# Nanobody mutations against ribosomal protein uL22

The target is large ribosomal subunit protein uL22 from Verrucomicrobiota: MQTFAIMKNVPMSPQKMREVVRQIQGLPALQAQAVLKVVSRKSARFVAKTLDSAIANAEHNNKVKPETLLVKEAVAGAAASLRRFTPKARGSAGPIIKRRCHIKITVSDEMN

The starting nanobody, numbered sequentially along its chain, is: EVQLVESGGGLVQAGGSLRLSCVASGIILEGRILAWYRQPPGNERDWVATIDEEKVVYADSVKGRFTVSRDNAKNTLYLQMNSLEPEDTATYYCWDNELRIWGQGTLVTVSS

Co-folded model of the target and the binder:
């Protein structure tokens, strides 16, 4: 059985988010929660919320106990970028690109 | 070859203190996410604490009684256990999150 959660349009670059989701890939879900609590980066808070949602979905929809769940997949992908221009002088602005990402976390009670 | 070797376990009276060590070879522990786990006799492995460079998160059952630290010069992770209770009886394991490895464990027995 597999259950997932997605958080869309998170205001973090996909690269920075991948650094965090890599740390929880393949772990028991409860261990993954502990890892996310020690990571100081703001991106860890978004990942933790998404993981909690995936666990809650598995509990609610399939009556699966959280202690039996493994993080089968934890991925971050690019989302639409938010472009911003910083005024620097009259009639002149340089582009500032604020990257965004989607987070998908899949939990399963069956893991090879 | 990478190894984690736990030591310092033994028999201790309730209310006593014990310090466990985890010495690593083949890797440098500095900057890594590390953890302590324990497995009570006949039960599943339980999370105790997780540490990164600057932050430690503890399980509620040990908070205030256990302290994790590391000595990067000695490539060693420590678990200081105070106010020990019989429920703390377990084999204690050191864990490296990136390599996903355990040591062989060190047995702690707390008698009343």
């Amino acid at each position: 059985m597999q259950t997932f959660a997605i958080m869309k349009n998170v205001p973090m670059s996909p690269q920075k988010m991948r650094e965090v989701v890599r740390q929880i890939q393949g772990l028991p879900a409860l261990q993954a929660q502990a890892v996310l609590k020690v990571v100081s980066r703001k991106s860890a808070r978004f990942v933790a919320k998404t993981l909690d949602s995936a666990i809650a979905n598995a509990e609610h929809n399939n009556k699966v106990k959280p202690e039996t769940l493994l993080v089968k997949e934890a991925v971050a992908g690019a989302a639409a970028s938010l472009r911003r221009f910083t005024p620097k002088a009259r009639g002149s602005a340089g582009p500032i690109i604020k990257r965004r990402c989607h987070i998908k976390i899949t939990v399963s009670d069956e893991m090879n | 070859e990478v190894q984690l070797v736990e030591s310092g376990g033994g028999l201790v009276q309730a209310g006593g203190s014990l310090r466990l060590s985890c010495v690593a070879s083949g890797i440098i522990l500095e900057g890594r996410i590390l953890a302590w786990y324990r497995q009570p006799p006949g039960n599943e492995r339980d999370w105790v604490a997780t540490i990164d460079e600057e932050k430690v998160v503890y399980a509620d059952s040990v908070k205030g009684r256990f302290t994790v630290s590391r000595d990067n010069a000695k490539n060693t992770l420590y678990l200081q256990m105070n106010s020990l209770e019989p429920e703390d009886t377990a084999t204690y394991y050191c864990w490296d999150n990136e390599l996903r490895i355990w040591g062989q464990g060190t047995l702690v027995t707390v008698s009343s």

All structures and outcomes described here come from computation, and none has been measured experimentally.

## T50->V and R100->T

In the starting design, which is the first parent, binder T50 in CDR2 rests against target V38. Binder R100 in CDR3 hydrogen-bonds to the backbone of target Q23 and Q25 and lies against L27.

With both replaced, the variant is predicted to bind more weakly and cannot be placed reliably on the target. Valine keeps threonine's shape but lacks its hydroxyl, while threonine is probably too short to reach the backbone that arginine holds. Either mutation could be responsible.

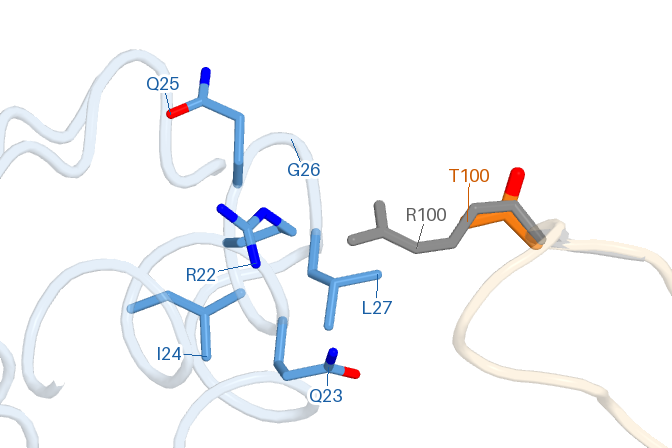
R100->T, superimposed on the parent's pose near target Q23, Q25 and L27, with the old side chain gray, the new one orange and target residues blue. Only one of the repeated predictions is pictured each time, with dashes for its possible hydrogen bonds; only those that persist from model to model count as bonds in the text.

## I33->L, T50->L and R100->V

Binder I33 in CDR1 touches target Q23. It is mutated together with T50, beside target V38, and R100, which holds the target backbone.

This variant is a poorer predicted binder, and its position on the target is uncertain. All three new side chains are hydrocarbons, so the lost hydrogen bonds at 100 may matter, as may the altered shapes at 33 and 50.

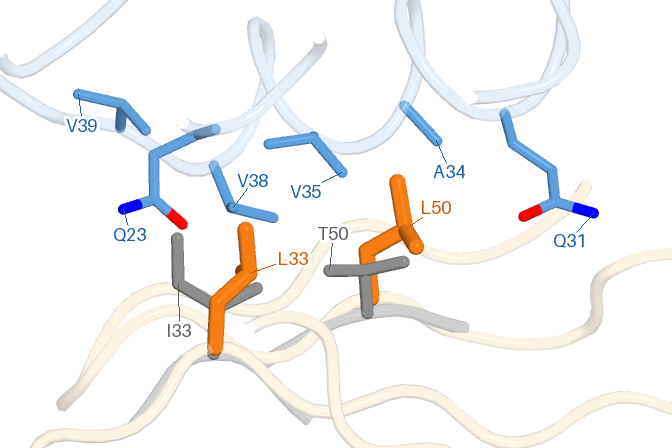
I33->L and T50->L, superimposed on the parent's pose near target Q23, V35 and V38.

## R100->L

Here only binder R100 changes, the residue that meets target Q23, Q25 and L27.

Predicted binding weakens, and no dependable pose emerges. Leucine could in principle keep a nonpolar contact with target L27, but its side chain cannot donate hydrogen bonds to backbone carbonyls. This suggests that arginine's polar tip is important.

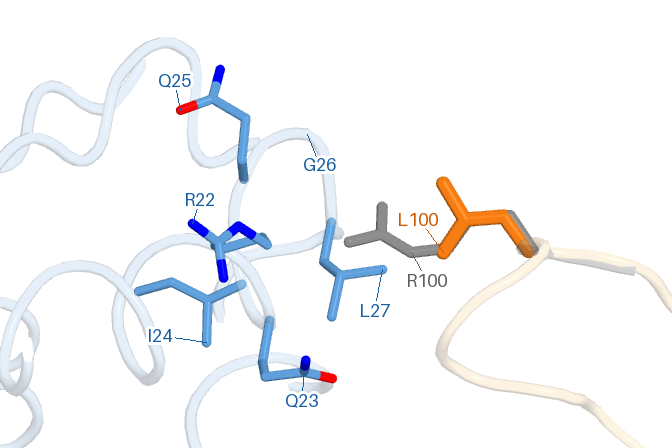
R100->L, superimposed on the parent's pose beside target R22 through L27.

## R100->I

Isoleucine, which branches closer to the main chain, now replaces binder R100 at the backbone of target Q23 and Q25.

It too is predicted to bind more weakly than the parent, with no well-defined placement. Two differently shaped hydrocarbons give the same result, which points to missing reach and hydrogen bonding as the likely cause.

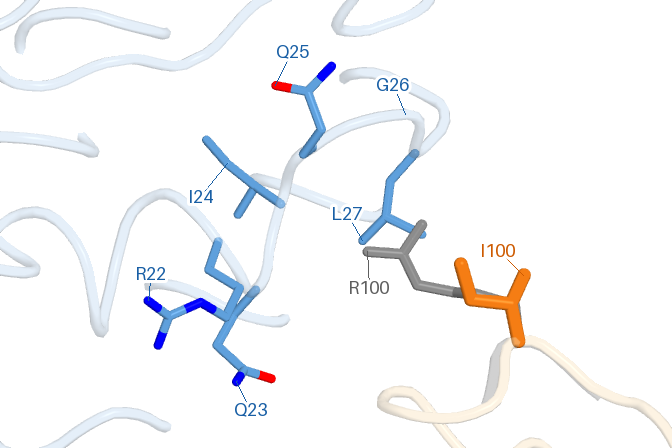
R100->I, superimposed on the parent's pose near target Q23, Q25 and L27.

## V57->K

Binder V57 in CDR2 sits against K37 and V38, at the end of a target helix.

Lysine makes a poorer predicted binder whose pose is unresolved. A compact nonpolar side chain suits valine and the hydrocarbon stem of a lysine. The replacement probably fits less neatly, and it may bring a positive charge too close to target K37.

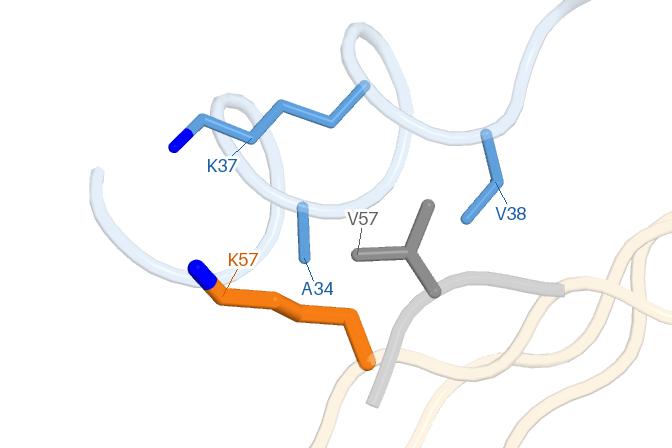
V57->K beside target A34, K37 and V38.

## K55->R, V57->A and N97->D

Binder K55 in CDR2 hydrogen-bonds to the backbone of target K37, touches V38 and lies near the like charge of R45. Binder V57 covers target K37 and V38, and N97 in CDR3 hydrogen-bonds to both the backbone and side chain of target Q23.

The combination is predicted to bind more weakly, without a trustworthy pose. Arginine retains the charge near target R45, alanine offers less surface, and aspartate lacks asparagine's hydrogen-bond donor. Any of these could contribute, and the starting design remains the parent.

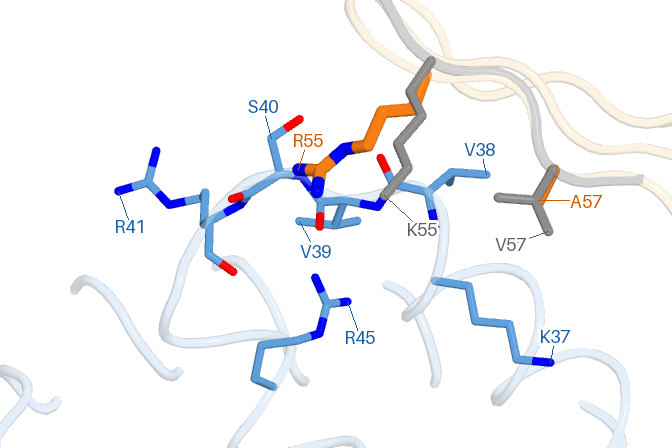
K55->R and V57->A, superimposed on the parent's pose near target K37, V38 and R45.

## E30->R

Binder E30 lies in CDR1 and makes no persistent contact with the target. Arginine reverses its charge.

The variant is predicted to bind more tightly and becomes the parent. R30 makes no lasting contact either, so direct interactions do not explain the gain; an effect on the loop's conformation is possible. In this new parent, binder I33 and T50 lie against target V35, V57 also reaches A34, and R100 also bonds to the backbone of R22.

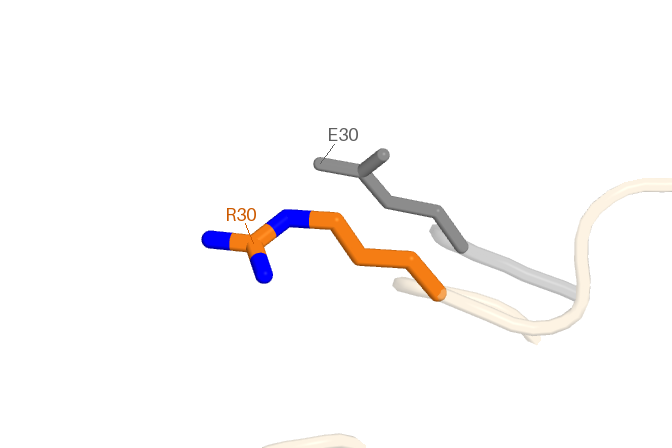
E30->R, with no target residue near enough to be drawn.

## E54->Y, V57->I and R100->Y

Binder E54 in CDR2 has no stable target contact. Binder V57 touches target A34, K37 and V38, while R100 bonds to the backbone of R22, Q23 and Q25 and touches L27.

The result is a much poorer predicted binder with no reliable placement. Tyrosine's hydroxyl, fixed on a rigid ring, is unlikely to reproduce arginine's hydrogen bonds. That fits the earlier results at 100, although the other mutations may share the blame.

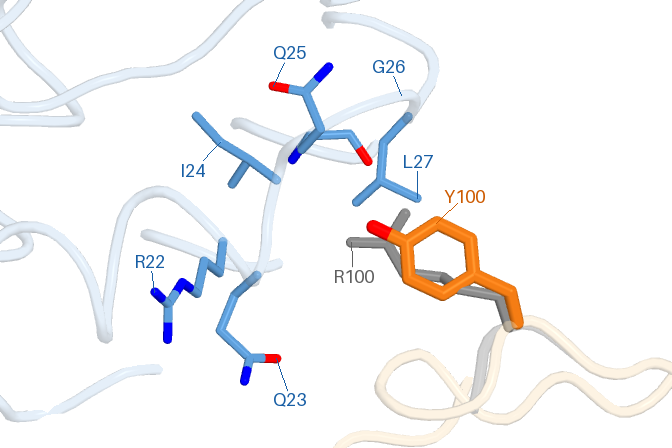
R100->Y, superimposed on the parent's pose near target R22, Q23 and Q25.

## I33->E and T50->I

Binder I33 and T50 both rest on V35 in the target helix.

Mutating the pair sharply weakens predicted binding and leaves the pose in doubt. Glutamate would put a charge against a nonpolar side chain, where shedding water is costly. Isoleucine at 50 adds bulk and removes a hydroxyl, and the two effects cannot be separated.

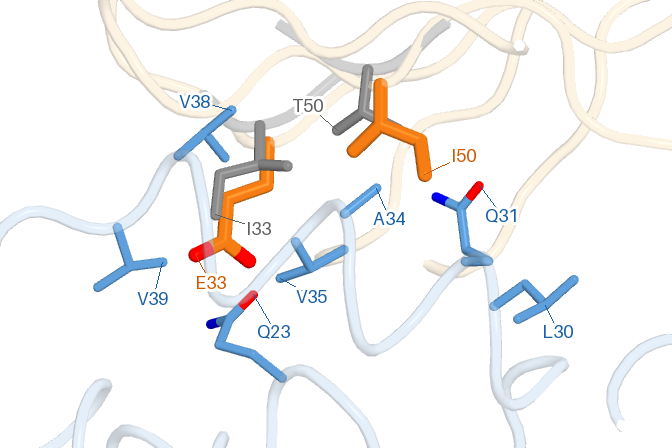
I33->E and T50->I, superimposed on the parent's pose around target A34, V35 and V38.

## K55->F, W95->H and N97->A

Binder K55 touches target V38, W95 in CDR3 only grazes target L27 and Q31, and N97 hydrogen-bonds to target Q23.

This variant is predicted to bind much more weakly, and its docking is uncertain. Alanine cannot make asparagine's side-chain hydrogen bonds, which is one plausible cause. A rigid ring at 55 or a smaller, more polar one at 95 could also disturb the fit.

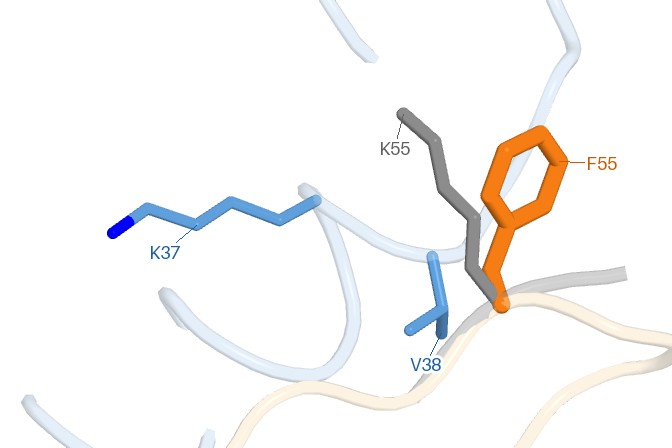
K55->F, superimposed on the parent's pose beside target K37 and V38.

## D52->V

Binder D52 in CDR2 lies against target V38. Valine replaces its carboxylate with a nonpolar branch.

The variant is a far poorer predicted binder and has no settled pose. Matching one hydrophobic residue with another is evidently not enough. Branching close to the main chain may crowd the contact or distort CDR2.

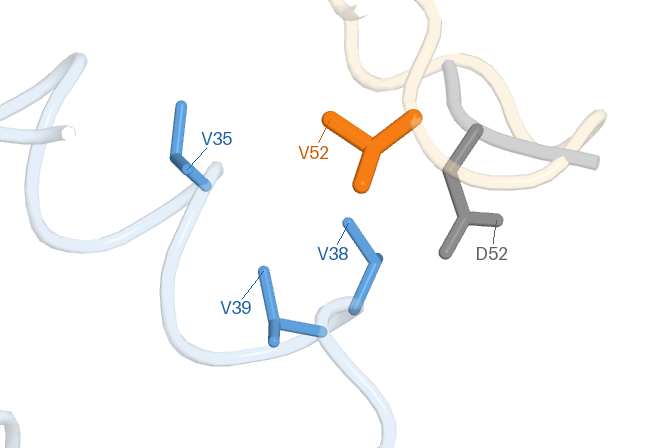
D52->V near target V35, V38 and V39.

## D52->K and E54->D

Binder D52, next to target V38, now becomes lysine, while E54, which has no regular target partner, is shortened.

Together they are predicted to bind much more tightly, and both are carried forward. K52 still touches target V38, and D54 stays out of contact. Binder framework residue W47 gains target L30 and T50 gains A34, although R100 loses its contact with L27.

Lysine's flexible stem may lie along V38 while its charge stays in water, letting the binder settle closer to the helix. The valine result argues against simple removal of the negative charge as the explanation, but neither mutation is tested alone.

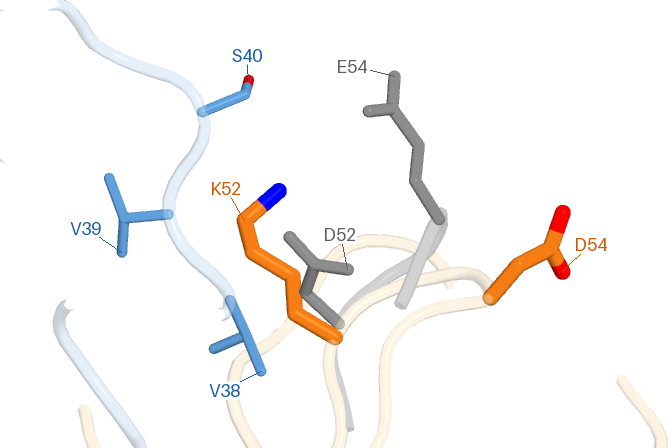
D52->K and E54->D near target V38, V39 and S40.

## R30->E, K52->Y and E53->D

Binder K52 touches target V38, whereas R30 in CDR1 and E53 in CDR2 have no sustained target contacts.

Predicted binding is weaker than the parent's. Y52 reaches target V38 and V39, and E30 and D53 remain out of contact. Binder I33 gains target Q23, V57 gains V38 and R100 regains L27, but W47 loses L30 and T50 loses A34.

The contacts gained may be worth less than the grip lost on the helix. Undoing the earlier favorable mutation at 30 could also account for the decline.

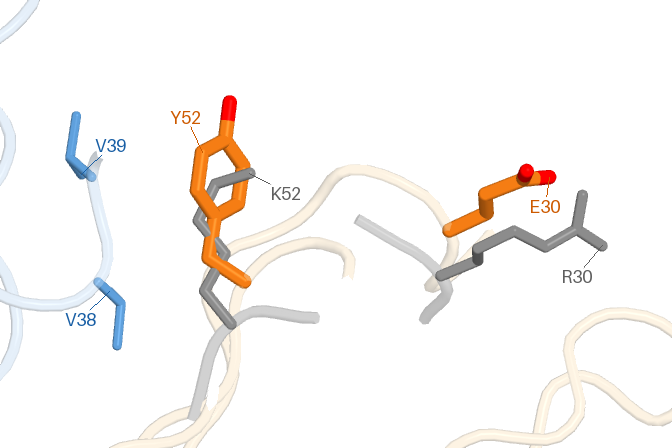
K52->Y and R30->E, shown with target V38 and V39.

## A35->T and V57->T

Binder A35 in CDR1 just brushes target Q31, and V57 rests on target A34 and K37.

With threonine at both positions, the variant is predicted to bind far more weakly. T35 forms a hydrogen bond to target Q31, but T57 keeps only A34, and binder T50 loses A34. Extra bulk at 35 may hold the helix away, or a hydroxyl at 57 may suit its nonpolar surroundings poorly. A new hydrogen bond does not ensure a net gain.

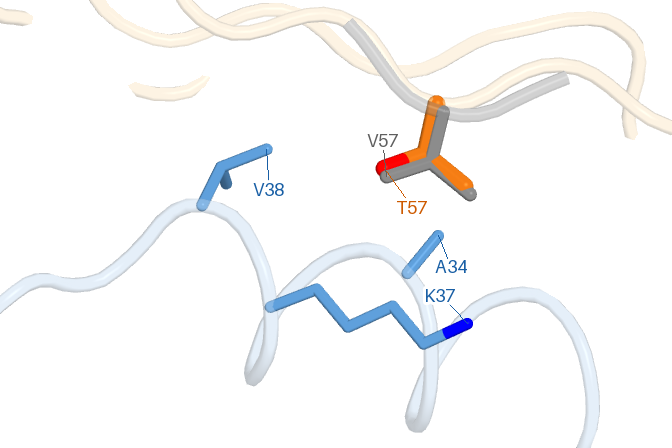
V57->T beside target A34, K37 and V38.

## I28->A, A35->G and E53->D

Binder I28 in CDR1 and E53 in CDR2 lack consistent target contacts, and A35 lies at the fringe of target Q31. All three become smaller.

This variant is a better predicted binder and takes over as the parent. None of the new residues holds a contact with the target, but binder R100 recovers L27. Glycine may leave more room for target Q31, which would fit the threonine result. The contacts do not establish this, and the gain belongs to the set.

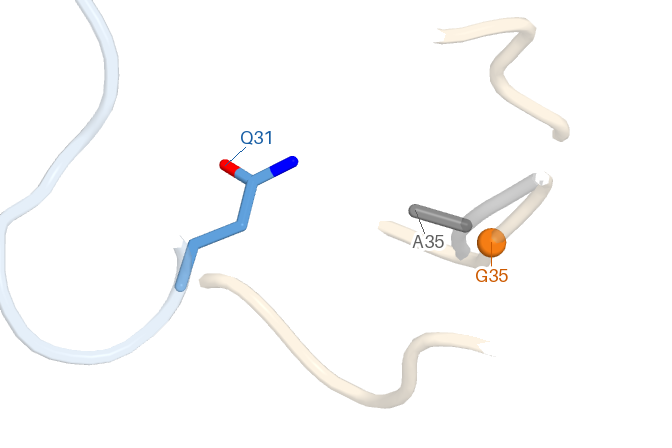
A35->G beside target Q31.

## K52->V and N97->W

Binder K52 lies along target V38, and N97 bonds to the backbone and side chain of target Q23.

The pair gives a much poorer predicted binder with an unreliable pose. Valine at 52 is already unfavorable in an earlier parent. Tryptophan may add to the cost, since its large ring is unlikely to match the hydrogen-bond geometry of a small amide.

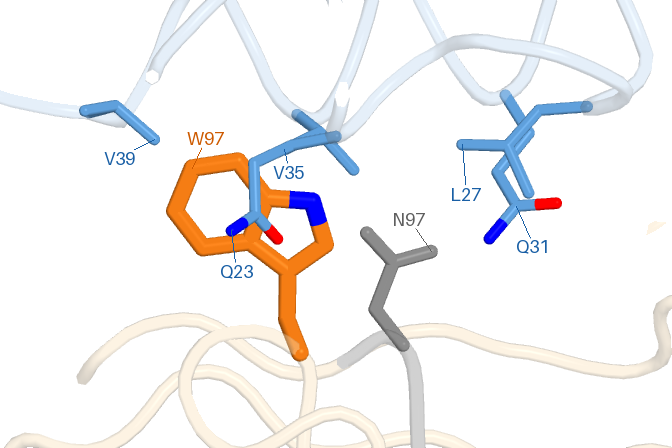
N97->W among target Q23, L27, Q31 and V35.

## I33->F and R100->L

Binder I33 contacts target V35, while R100 holds the backbone of target R22, Q23 and Q25 and touches L27.

Predicted binding falls steeply, and the variant cannot be docked with any certainty. Leucine at 100 is unfavorable by itself in the starting design and probably remains so. Phenylalanine might crowd target V35, but its own effect is unknown.

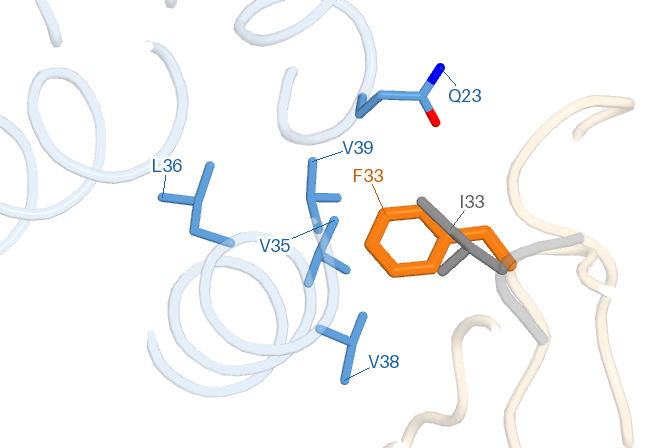
I33->F, superimposed on the parent's pose near target Q23, V35 and V38.

## T50->W, K55->T and V57->Y

Binder T50 sits against target A34 and V35, and V57 against A34 and K37. In this parent, binder K55 touches target V38 and hydrogen-bonds to S40.

The variant is predicted to bind much more weakly. W50 adds target V38 to the existing contacts, and Y57 keeps A34 and K37. T55 still touches V38 but loses the bond to S40, and binder R100 loses target L27. Threonine is probably too short to replace lysine, and the two rings may tilt the binder away from its best fit.

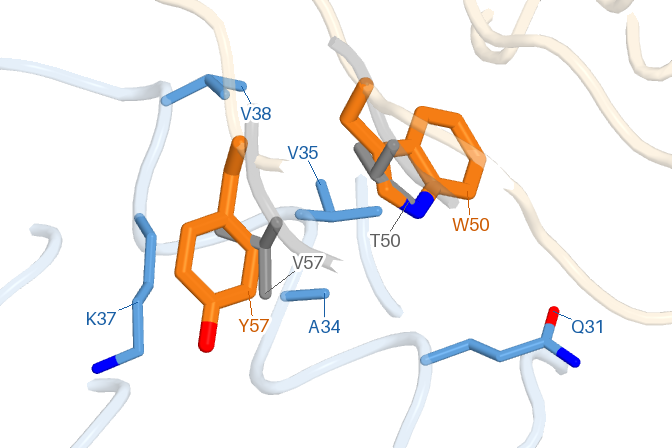
T50->W and V57->Y near target A34, V35, K37 and V38.

## K52->S, K55->Y and V57->W

Binder K52 and K55 both touch target V38, with K55 also bonded to S40. Binder V57 lies against target A34 and K37.

These mutations make a far poorer predicted binder. S52 keeps target V38 and hydrogen-bonds to its backbone, Y55 touches V38 and S40 without the hydrogen bond, and W57 retains A34 and K37. Much the same target residues are contacted, so the contacts explain little of so large a loss. Rigid rings may fit this edge less well than lysine and valine do.

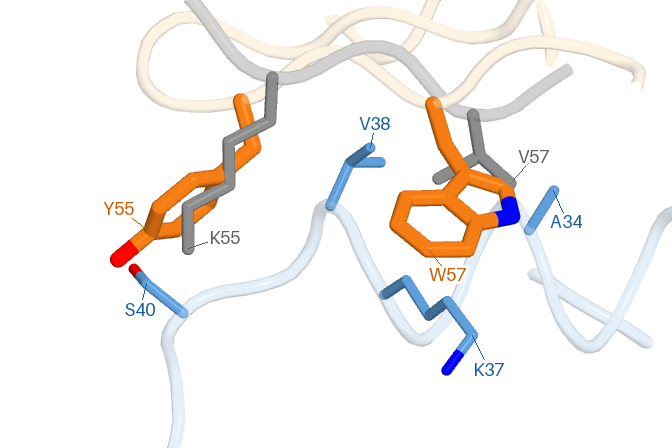
V57->W and K55->Y near target A34, K37, V38 and S40.

## The final design

The best design carries I28->A, E30->R, A35->G, D52->K, E53->D and E54->D. It is predicted to bind much more tightly than the starting nanobody, with a confidently modelled interface.

Its sequence is: EVQLVESGGGLVQAGGSLRLSCVASGIALRGRILGWYRQPPGNERDWVATIKDDKVVYADSVKGRFTVSRDNAKNTLYLQMNSLEPEDTATYYCWDNELRIWGQGTLVTVSS

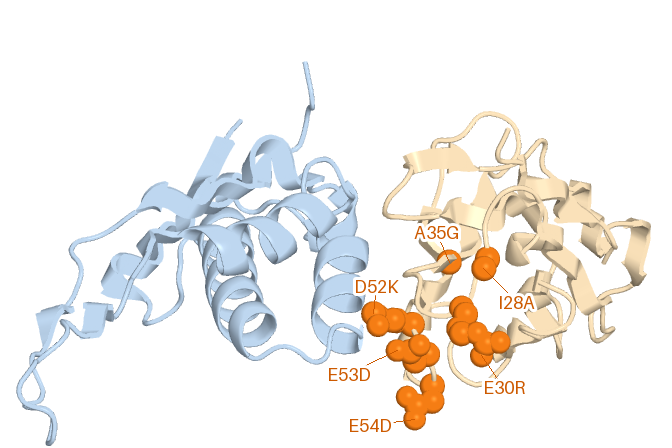
The final complex, with the target pale blue, the binder pale orange and side chains that differ from the start as orange spheres.

## What the target wants from a binder

The predictions favor polar side chains at the target's R22 to Q25 segment. Binder R100 supplies the reach and hydrogen-bond donors for its backbone while touching L27, and N97 supplies a small amide for Q23. The evidence is strongest at 100, where leucine and isoleucine each weaken predicted binding on their own.

Along the target helix, the favored surface is compact and largely nonpolar, with binder I33 on V35, T50 on A34 and V35, and V57 on A34 and K37. Two binder framework residues, neither of them mutated, complete it: Y37 hydrogen-bonds to target Q31, and W47 covers L30, Q31 and A34. At target V38, long flexible lysines are favored at binder 52 and 55, the latter also bonding to S40. Arginine at binder 30 helps without a direct contact, while A28, G35, D53 and D54 are supported only in combination.

The predictions most clearly disfavor hydrocarbon side chains at binder 100, valine at 52 and lysine at 57. Variants that introduce aromatic rings at the interface also fare worse, though always alongside other mutations. Added bulk or an extra hydrogen bond appears to be worth less here than keeping both the backbone hydrogen bonds and the close fit to the helix.